Client: The target is a ubiquitin-like protein from Blastocystis: MDFVAKKETGEAKPEGEDTIVIRVCDSEGNNVHFRVKSNTKMKKVFKNYSSKMGRDQSYFRFMYDGRCIGQDDTPESLGMEDGDHIDCELEQVGGF

The starting antibody Fv, numbered sequentially along each chain, is: VH: EVQLQQSGPELVKPGASVKMSCKASGYISTKNGMHWVKQKPGQGLEWIGYIFPKTGVTKYNEKFKGKATLTSDKSSSTAYMELSSLASEDSAVYYCARRYSDDDFFYWGQGTLVTVSA VL: NIMMTQSPSSLAVSAGEKVTMSCKSSQSLTSGNNEYIDLAWYQQKPGQSPKLLIYWASNRASGVPDRFTGSGSGTDFTLTISSVQAEDLAVYYCHQRYRGHTFGGGTKLEIK

Folding the sequences together gives this model.
């Protein structure tokens, strides 16, 4: 479920050294946060996001840095830093 | 407590390469990379890219692909940037910087002055 | 690419005066509730490295005096110095990390 991890103090080692927080954001202002390992496959994030939004995963297109994210991409393969966001857009349905 | 110490100034000729270093002391987070920023004399700041020290994963501003190469040595907490095929427009101060948790670039090195002179 | 435009490019004020400077992005830096605005402000004094003042548009970084206030959302952001001090002589830069990283051109503040 959603978990926002922010470290305000700036002293000792942060807990969860192998995890980062990513934000999945849509154009309607919904923000869902995930704490994931750097090697977590993005398909897991997509499934959890889609379930939370009550939609089939095919309803959405997920973008990072202007590129579509592949199912087997990871935060590491995408070069994500802690707190980075993913854009969630509605998948275009059919041609015209 | 993190401090970023950069290598000293470089005077180099056009066409040559230079490799500079940025050594972090204190704790190094694996959640954020070591970033590099260019500042030409009397001008603003321009982001070059970053490297994750433990994995070597890099990301570059498209403008600097082919000019800058980022590497790291996680055993020494040192990041490196090599600039190739130097020209006068490469004369600048180059900073390393890191985020602290969710803060933007909280930690900055003192800068490395590169002067390209015929 | 997100363009960042700062205004004015320079200004001079007397100590104790209020200063407001603007930063405008070519795309929105927020996604709805304004809680996560990937906009920061930096101060660079002559001969020094940049220093983080404000992150997430309005959060003051550790050690930054109360007179510095960041505000704004969407595409329009403001840095305010409520009572300028002599040591505030610097160039101020905004910075976005919503997509890639882009700095504004800077606002140079001089003290009369």
């Amino acid at each position: 479920m959603d978990f926002v991890a922010k470290k305000e103090t700036g002293e000792a080692k942060p807990e969860g050294e192998d995890t980062i927080v990513i934000r999945v954001c849509d154009s309607e202002g919904n923000n869902v946060h995930f704490r994931v390992k750097s090697n977590t496959k993005m398909k897991k994030v997509f499934k959890n996001y889609s379930s939370k939004m009550g939609r089939d995963q095919s309803y959405f297109r997920f973008m990072y840095d202007g590129r579509c994210i592949g199912q087997d991409d990871t935060p590491e393969s995408l070069g994500m830093e802690d707190g980075d966001h993913i854009d969630c857009e509605l998948e275009q349905v059919g041609g015209f | 407590e993190v401090q970023l110490q950069q290598s000293g100034p470089e005077l180099v000729k056009p066409g040559a390469s230079v490799k500079m270093s940025c050594k972090a002391s204190g704790y190094i987070s694996t959640k954020n990379g070591m970033h590099w920023v260019k500042q030409k004399p009397g001008q603003g700041l321009e982001w070059i890219g970053y490297i994750f020290p433990k994995t070597g994963v890099t990301k570059y501003n498209e403008k600097f692909k082919g000019k800058a190469t980022l590497t790291s040595d996680k055993s020494s907490s040192t990041a490196y940037m090599e600039l190739s095929s130097l020209a006068s427009e490469d004369s600048a101060v180059y900073y390393c910087a890191r985020r602290y948790s969710d803060d933007d670039f909280f930690y900055w090195g003192q800068g490395t002055l590169v002067t390209v002179s015929a | 690419n997100i363009m960042m435009t700062q205004s004015p490019s320079s200004l001079a004020v007397s100590a104790g005066e209020k200063v407001t400077m603007s930063c405008k992005s070519s795309q929105s830096l927020t996604s709805g509730n304004n809680e996560y605005i990937d906009l920061a402000w930096y101060q660079q004094k002559p001969g020094q490295s940049p220093k983080l003042l404000i992150y997430w548009a309005s959060n003051r970084a550790s050690g930054v005096p109360d007179r510095f206030t960041g505000s704004g959302s969407g595409t329009d952001f403001t840095l305010t110095i409520s009572s300028v001090q002599a040591e505030d002589l610097a160039v101020y830069y905004c910075h976005q990390r919503y997509r890639g990283h882009t700095f504004g051109g800077g606002t140079k503040l001089e003290i009369k």

Consultant: All structures here are modeled, so every binding effect is a prediction, not a measurement.

Client: Does heavy-chain S29K improve recognition of the target?

Consultant: No, predicted recognition is essentially unaffected, so the start remains the running best. In CDR-H1, serine grazes target E17, while lysine only grazes target E15. The pose shifts, trading hydrogen bonds to target E17 for others to K7 and D65.

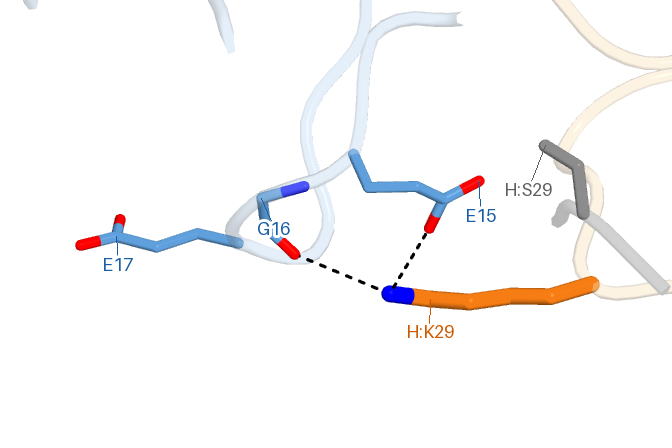
Heavy-chain S29K near target E15, G16 and E17, with the old side chain gray, the new one orange and target residues blue. Each close-up shows one of several predicted models, with close polar atoms joined by dashes; some don't hold up in repeat predictions, and the text doesn't count them.

Client: Does heavy-chain D103E outperform the running best?

Consultant: Yes, it outperforms it in the predictions and is carried forward. Neither acid holds a steady target contact at this CDR-H3 position, so the benefit looks indirect. Nearby, heavy-chain R98 and R99 gain salt bridges to target E11 and D84, respectively.

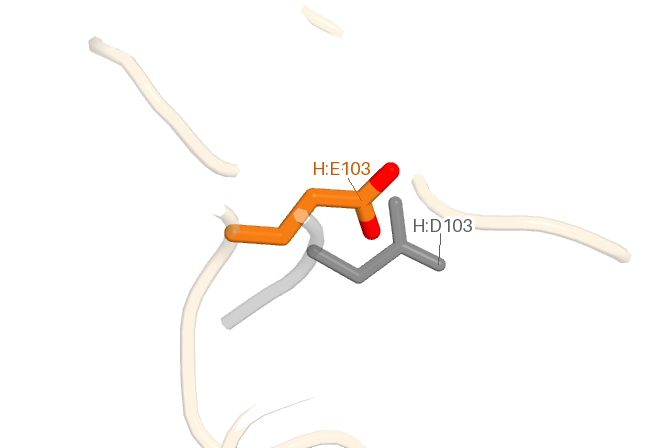
Heavy-chain D103E, with no target residue close enough to draw.

Client: I'm curious whether heavy-chain D102E leaves the target bound more firmly.

Consultant: Yes, more firmly in the model, and it becomes the running best. The CDR-H3 aspartate packs against target D82 alone. Glutamate, one methylene longer, also lies against target V21 and G83 and forms a salt bridge with R23. That reach plausibly outweighs both lingering repulsion from target D82 and the loss of heavy-chain R98's salt bridge.

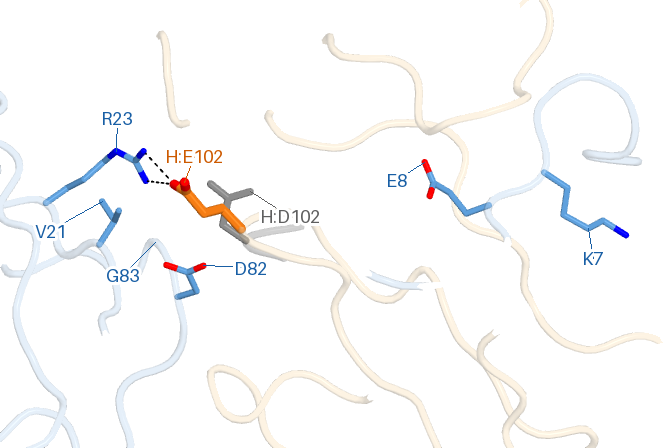
Heavy-chain D102E with target K7, E8, V21, R23, D82 and G83.

Client: Is heavy-chain N32P+Y50S worth pursuing for binding?

Consultant: No, it is predicted to bind worse. Heavy-chain N32, in CDR-H1, rests against target E81 and hydrogen-bonds to D82's backbone; proline has no donor and only brushes E81. In CDR-H2, serine loses the tyrosine's bond to the backbone of target G79. The pose shifts, and either replacement could be responsible.

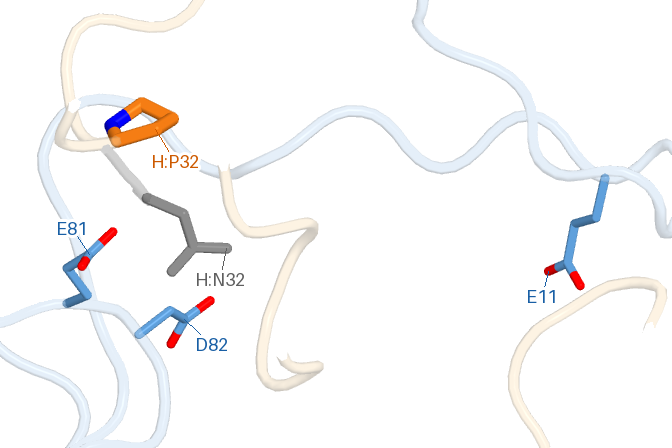
Heavy-chain N32P with target E11, E81 and D82.

Client: Does heavy-chain N32Y + light-chain S31A gain or lose affinity?

Consultant: It loses predicted affinity. The tyrosine packs against target E81 and D82 and hydrogen-bonds to D82, but the asparagine's backbone bond is gone. In CDR-L1, alanine, like serine, only skims target C25 and D87. The pose moves and heavy-chain E102 loses target R23. Tyrosine's bulk may be the cause, though neither replacement is isolated.

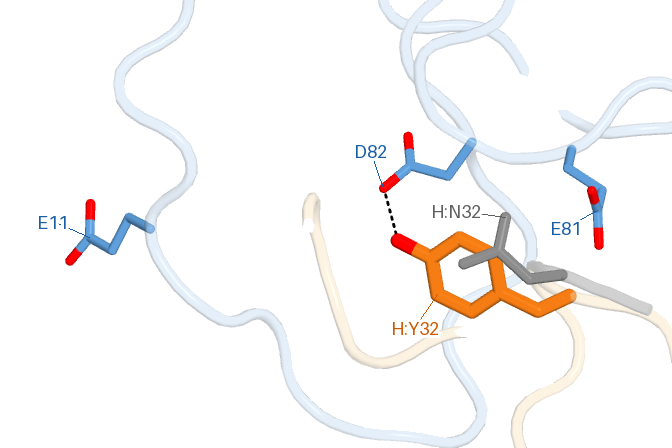
Heavy-chain N32Y with target E11, E81 and D82.

Client: Does heavy-chain F106Y confer improved recognition?

Consultant: No, computed recognition is about the same, so it is set aside. The CDR-H3 phenylalanine grazes target E8, whereas tyrosine settles against target A5 and K7. These contacts with the target's N-terminal stretch apparently add little by themselves.

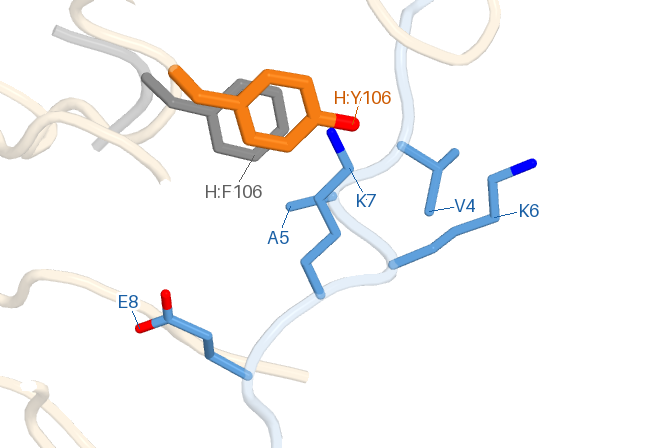
Heavy-chain F106Y with target V4, A5, K6, K7 and E8.

Client: Would you say light-chain R99L outperforms the running best?

Consultant: No, predicted performance is on par, and arginine stays. In CDR-L3 it lies against target D65 and G66 and pairs with D87. Leucine keeps only the packing against D65, which suggests this salt bridge is dispensable.

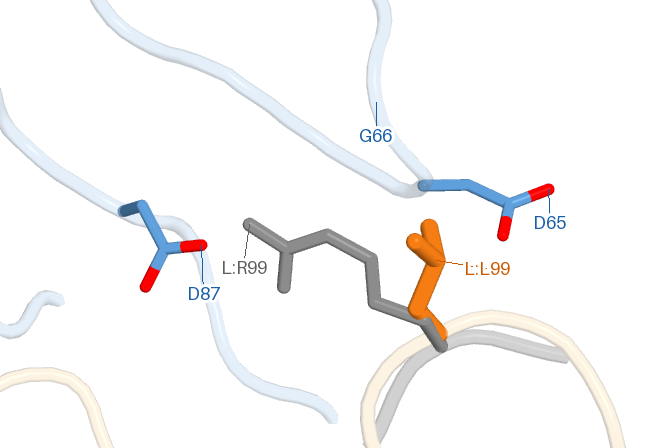
Light-chain R99L with target D65, G66 and D87.

Client: Does heavy-chain S101R+F106K leave the target bound more firmly?

Consultant: No, less firmly in the model. Heavy-chain S101 brushes target E11 and D82, and F106 brushes target E8, yet neither new positive side chain finds a steady partner among those acids. The pose shifts, separating heavy-chain N32 from target D82's backbone and heavy-chain E102 from target R23. The two CDR-H3 replacements' effects cannot be told apart.

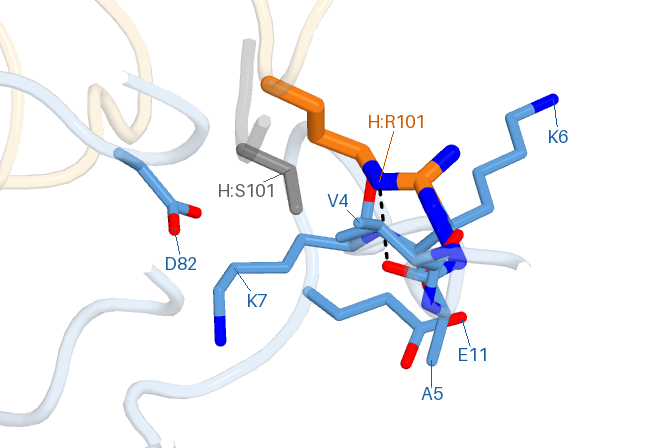
Heavy-chain S101R with target V4, A5, K6, K7, E11 and D82.

Client: Is heavy-chain Y27S + light-chain D38S worth pursuing?

Consultant: Not for binding, which is expected to stay about level. The CDR-H1 tyrosine lies along target E11 through P14, and serine gives that up. In CDR-L1, the aspartate's hydrogen bond to target H85 fades to a slight touch, and the pose shifts. The contacts don't explain why these losses are tolerated.

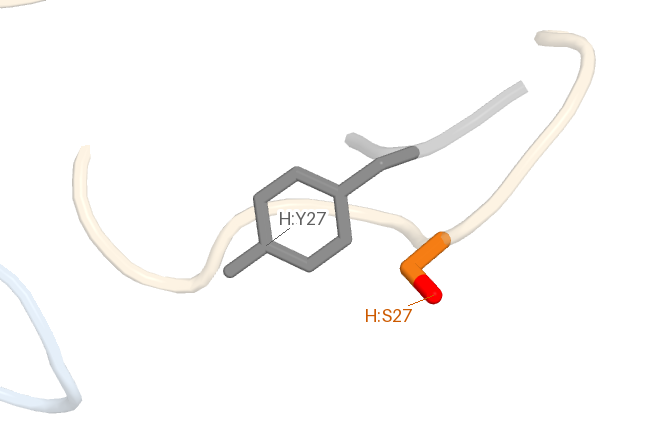
Heavy-chain Y27S, with the old binder laid onto the new pose and no target residue close enough to draw.

Client: Explain whether heavy-chain Y27F+F106R gains or loses affinity.

Consultant: Neither; predicted affinity is roughly conserved, and the running best stands. Phenylalanine trades the tyrosine's contacts along target E11 through P14 for E17, while arginine loses the old ring's slight touch on target E8. Heavy-chain E102 loses its salt bridge, perhaps offset by new hydrogen bonds from heavy-chain T30 and Y100 to the target's backbone.

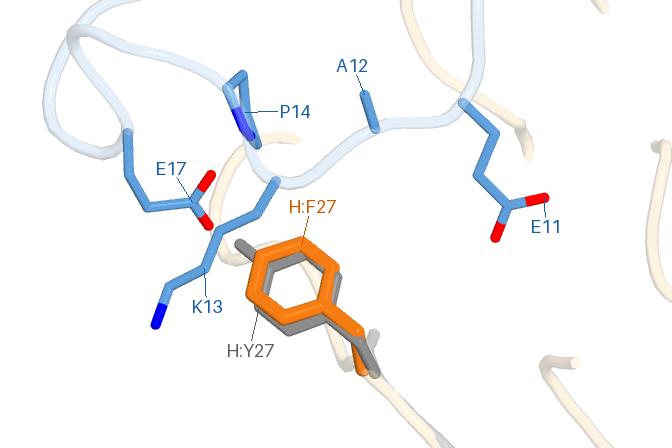
Heavy-chain Y27F with target E11, A12, K13, P14 and E17.

Client: Does heavy-chain F106Y + light-chain S31L improve recognition?

Consultant: Yes, predicted recognition improves, making this the running best. Where phenylalanine grazes target E8, tyrosine packs against target K7 and hydrogen-bonds to A5's backbone. In CDR-L1, serine only skims the target, whereas leucine covers target D26, S27, D87 and E89, presumably using their carbon portions. Since heavy-chain F106Y alone is neutral, the leucine probably supplies the gain, possibly together with the tyrosine.

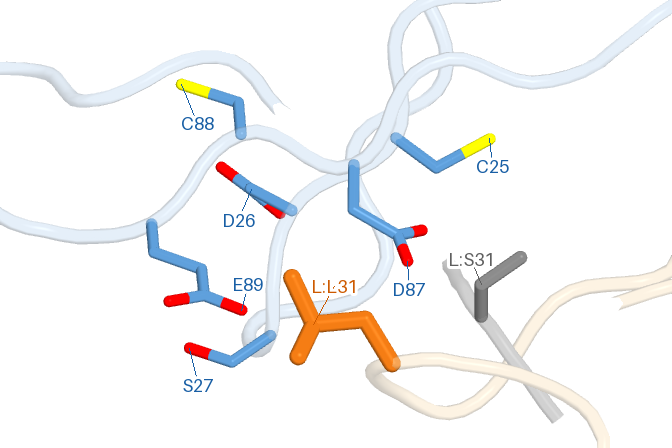
Light-chain S31L with target C25, D26, S27, D87, C88 and E89, the old binder laid onto the new pose.

Client: Does heavy-chain S101M + light-chain G100P outperform the running best?

Consultant: No, it is predicted to underperform by a wide margin. Methionine loses the serine's faint contacts with target E11 and D82. The CDR-L3 glycine's backbone hydrogen-bonds to target D65; proline, with no backbone NH, loses that contact. The pose shifts, and heavy-chain R99 parts from target D84. Proline is a natural suspect, but the previous round enlarging heavy-chain S101 also fares worse.

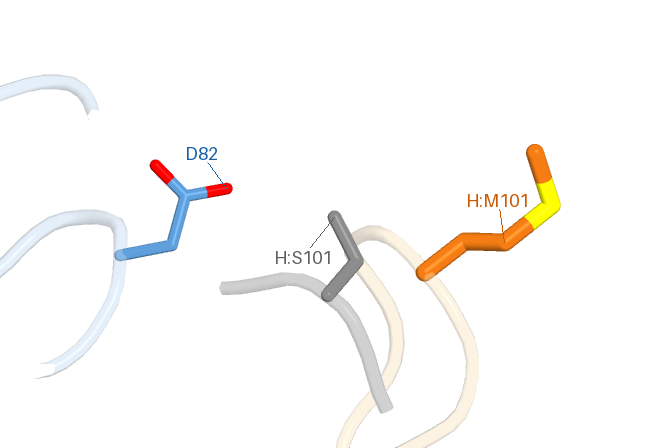
Heavy-chain S101M with target D82.

Client: I'd like to know whether heavy-chain R99N holds the target more firmly.

Consultant: No, far less firmly in the model. This CDR-H3 arginine forms salt bridges with target E81 and D84 and a hydrogen bond to D82's backbone. Short, neutral asparagine manages only a hydrogen bond to E81. The pose moves, and heavy-chain E102 loses target V21 and R23. A long, positive side chain in this acidic patch appears to anchor the interface.

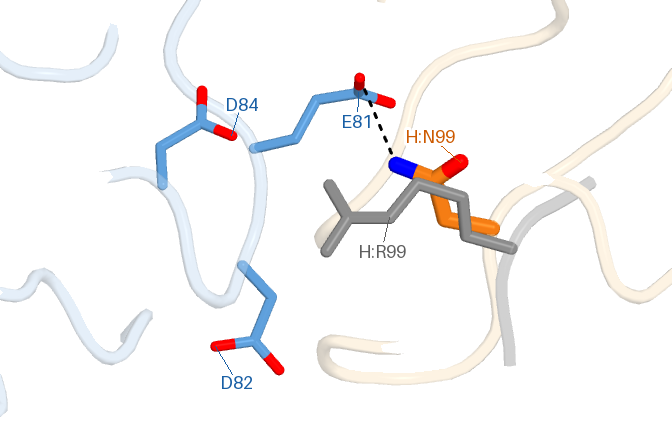
Heavy-chain R99N with target E81, D82 and D84.

Client: Is light-chain N33H worth pursuing?

Consultant: Not for binding; the prediction is about unchanged, so asparagine stays. Both side chains merely brush target G29, suggesting that this CDR-L1 position sits at the rim.

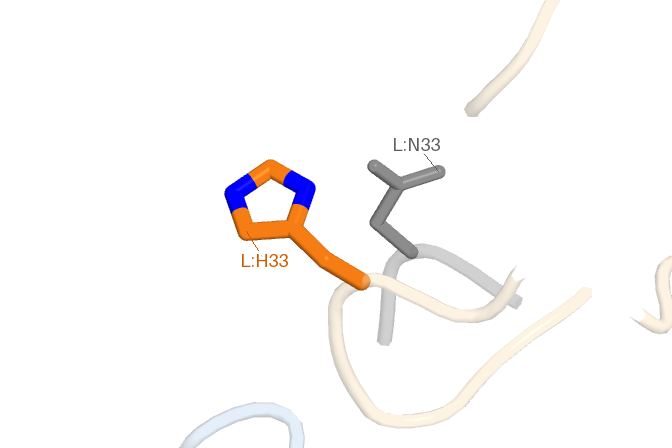
Light-chain N33H, with no target residue close enough to draw.

Client: Does heavy-chain V57I gain or lose affinity?

Consultant: Neither; computed affinity is about the same, and valine stays. In CDR-H2 it grazes target E76 and G79. The larger isoleucine packs against E76, but light-chain L31 loses its contact with target E89, perhaps cancelling any gain.

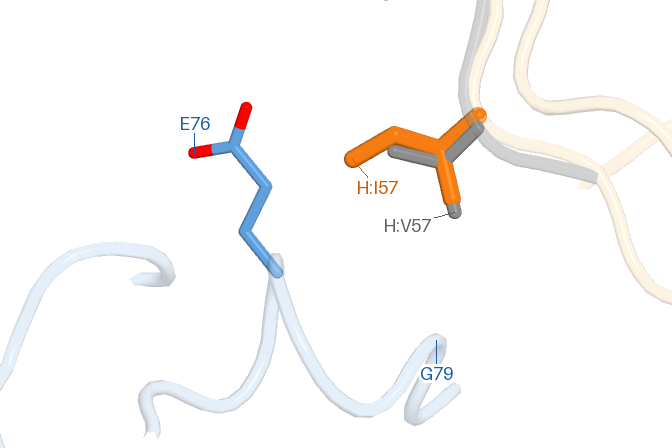
Heavy-chain V57I with target E76 and G79.

Client: Which design is best overall?

Consultant: The one carrying heavy-chain D102E+D103E+F106Y and light-chain S31L. It is predicted to bind far better than the start, with a confidently modeled interface. Its sequence is: VH: EVQLQQSGPELVKPGASVKMSCKASGYISTKNGMHWVKQKPGQGLEWIGYIFPKTGVTKYNEKFKGKATLTSDKSSSTAYMELSSLASEDSAVYYCARRYSEEDFYYWGQGTLVTVSA VL: NIMMTQSPSSLAVSAGEKVTMSCKSSQSLTLGNNEYIDLAWYQQKPGQSPKLLIYWASNRASGVPDRFTGSGSGTDFTLTISSVQAEDLAVYYCHQRYRGHTFGGGTKLEIK

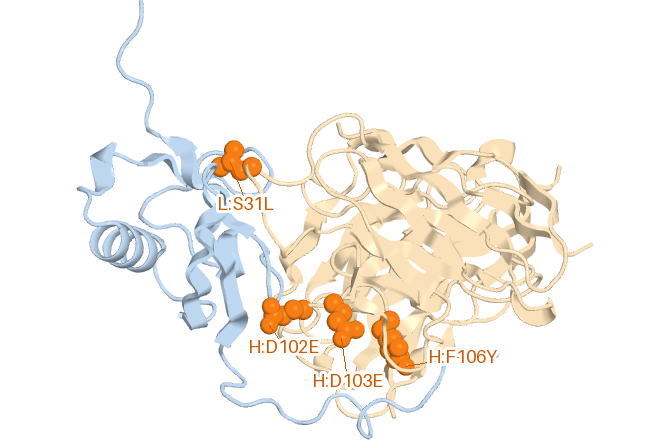
The whole final complex, with the target pale blue, the binder pale orange and side chains that differ from the start as orange spheres.

Client: What does this target want from a binder?

Consultant: Above all, the predictions favor arginine at heavy-chain 99, facing the target's acidic E81, D82 and D84, supported by hydrogen bonds from heavy-chain N32, H35 and Y50. They prefer glutamate to aspartate at heavy-chain 102, reaching target R23, and at 103, which pairs with target K7 in the final model. They also favor leucine at light-chain 31, against target D26, S27, D87 and E89, in company with heavy-chain Y106.

Heavy-chain 27, 29 and 57 and light-chain 33, 38 and 99 seem tolerant of the replacements tried. The clearest thing to avoid is losing heavy-chain R99. With less certainty, since these come from paired replacements, the predictions favor keeping heavy-chain N32 and Y50, a small residue at heavy-chain 101, and glycine at light-chain 100, whose backbone can bond to target D65.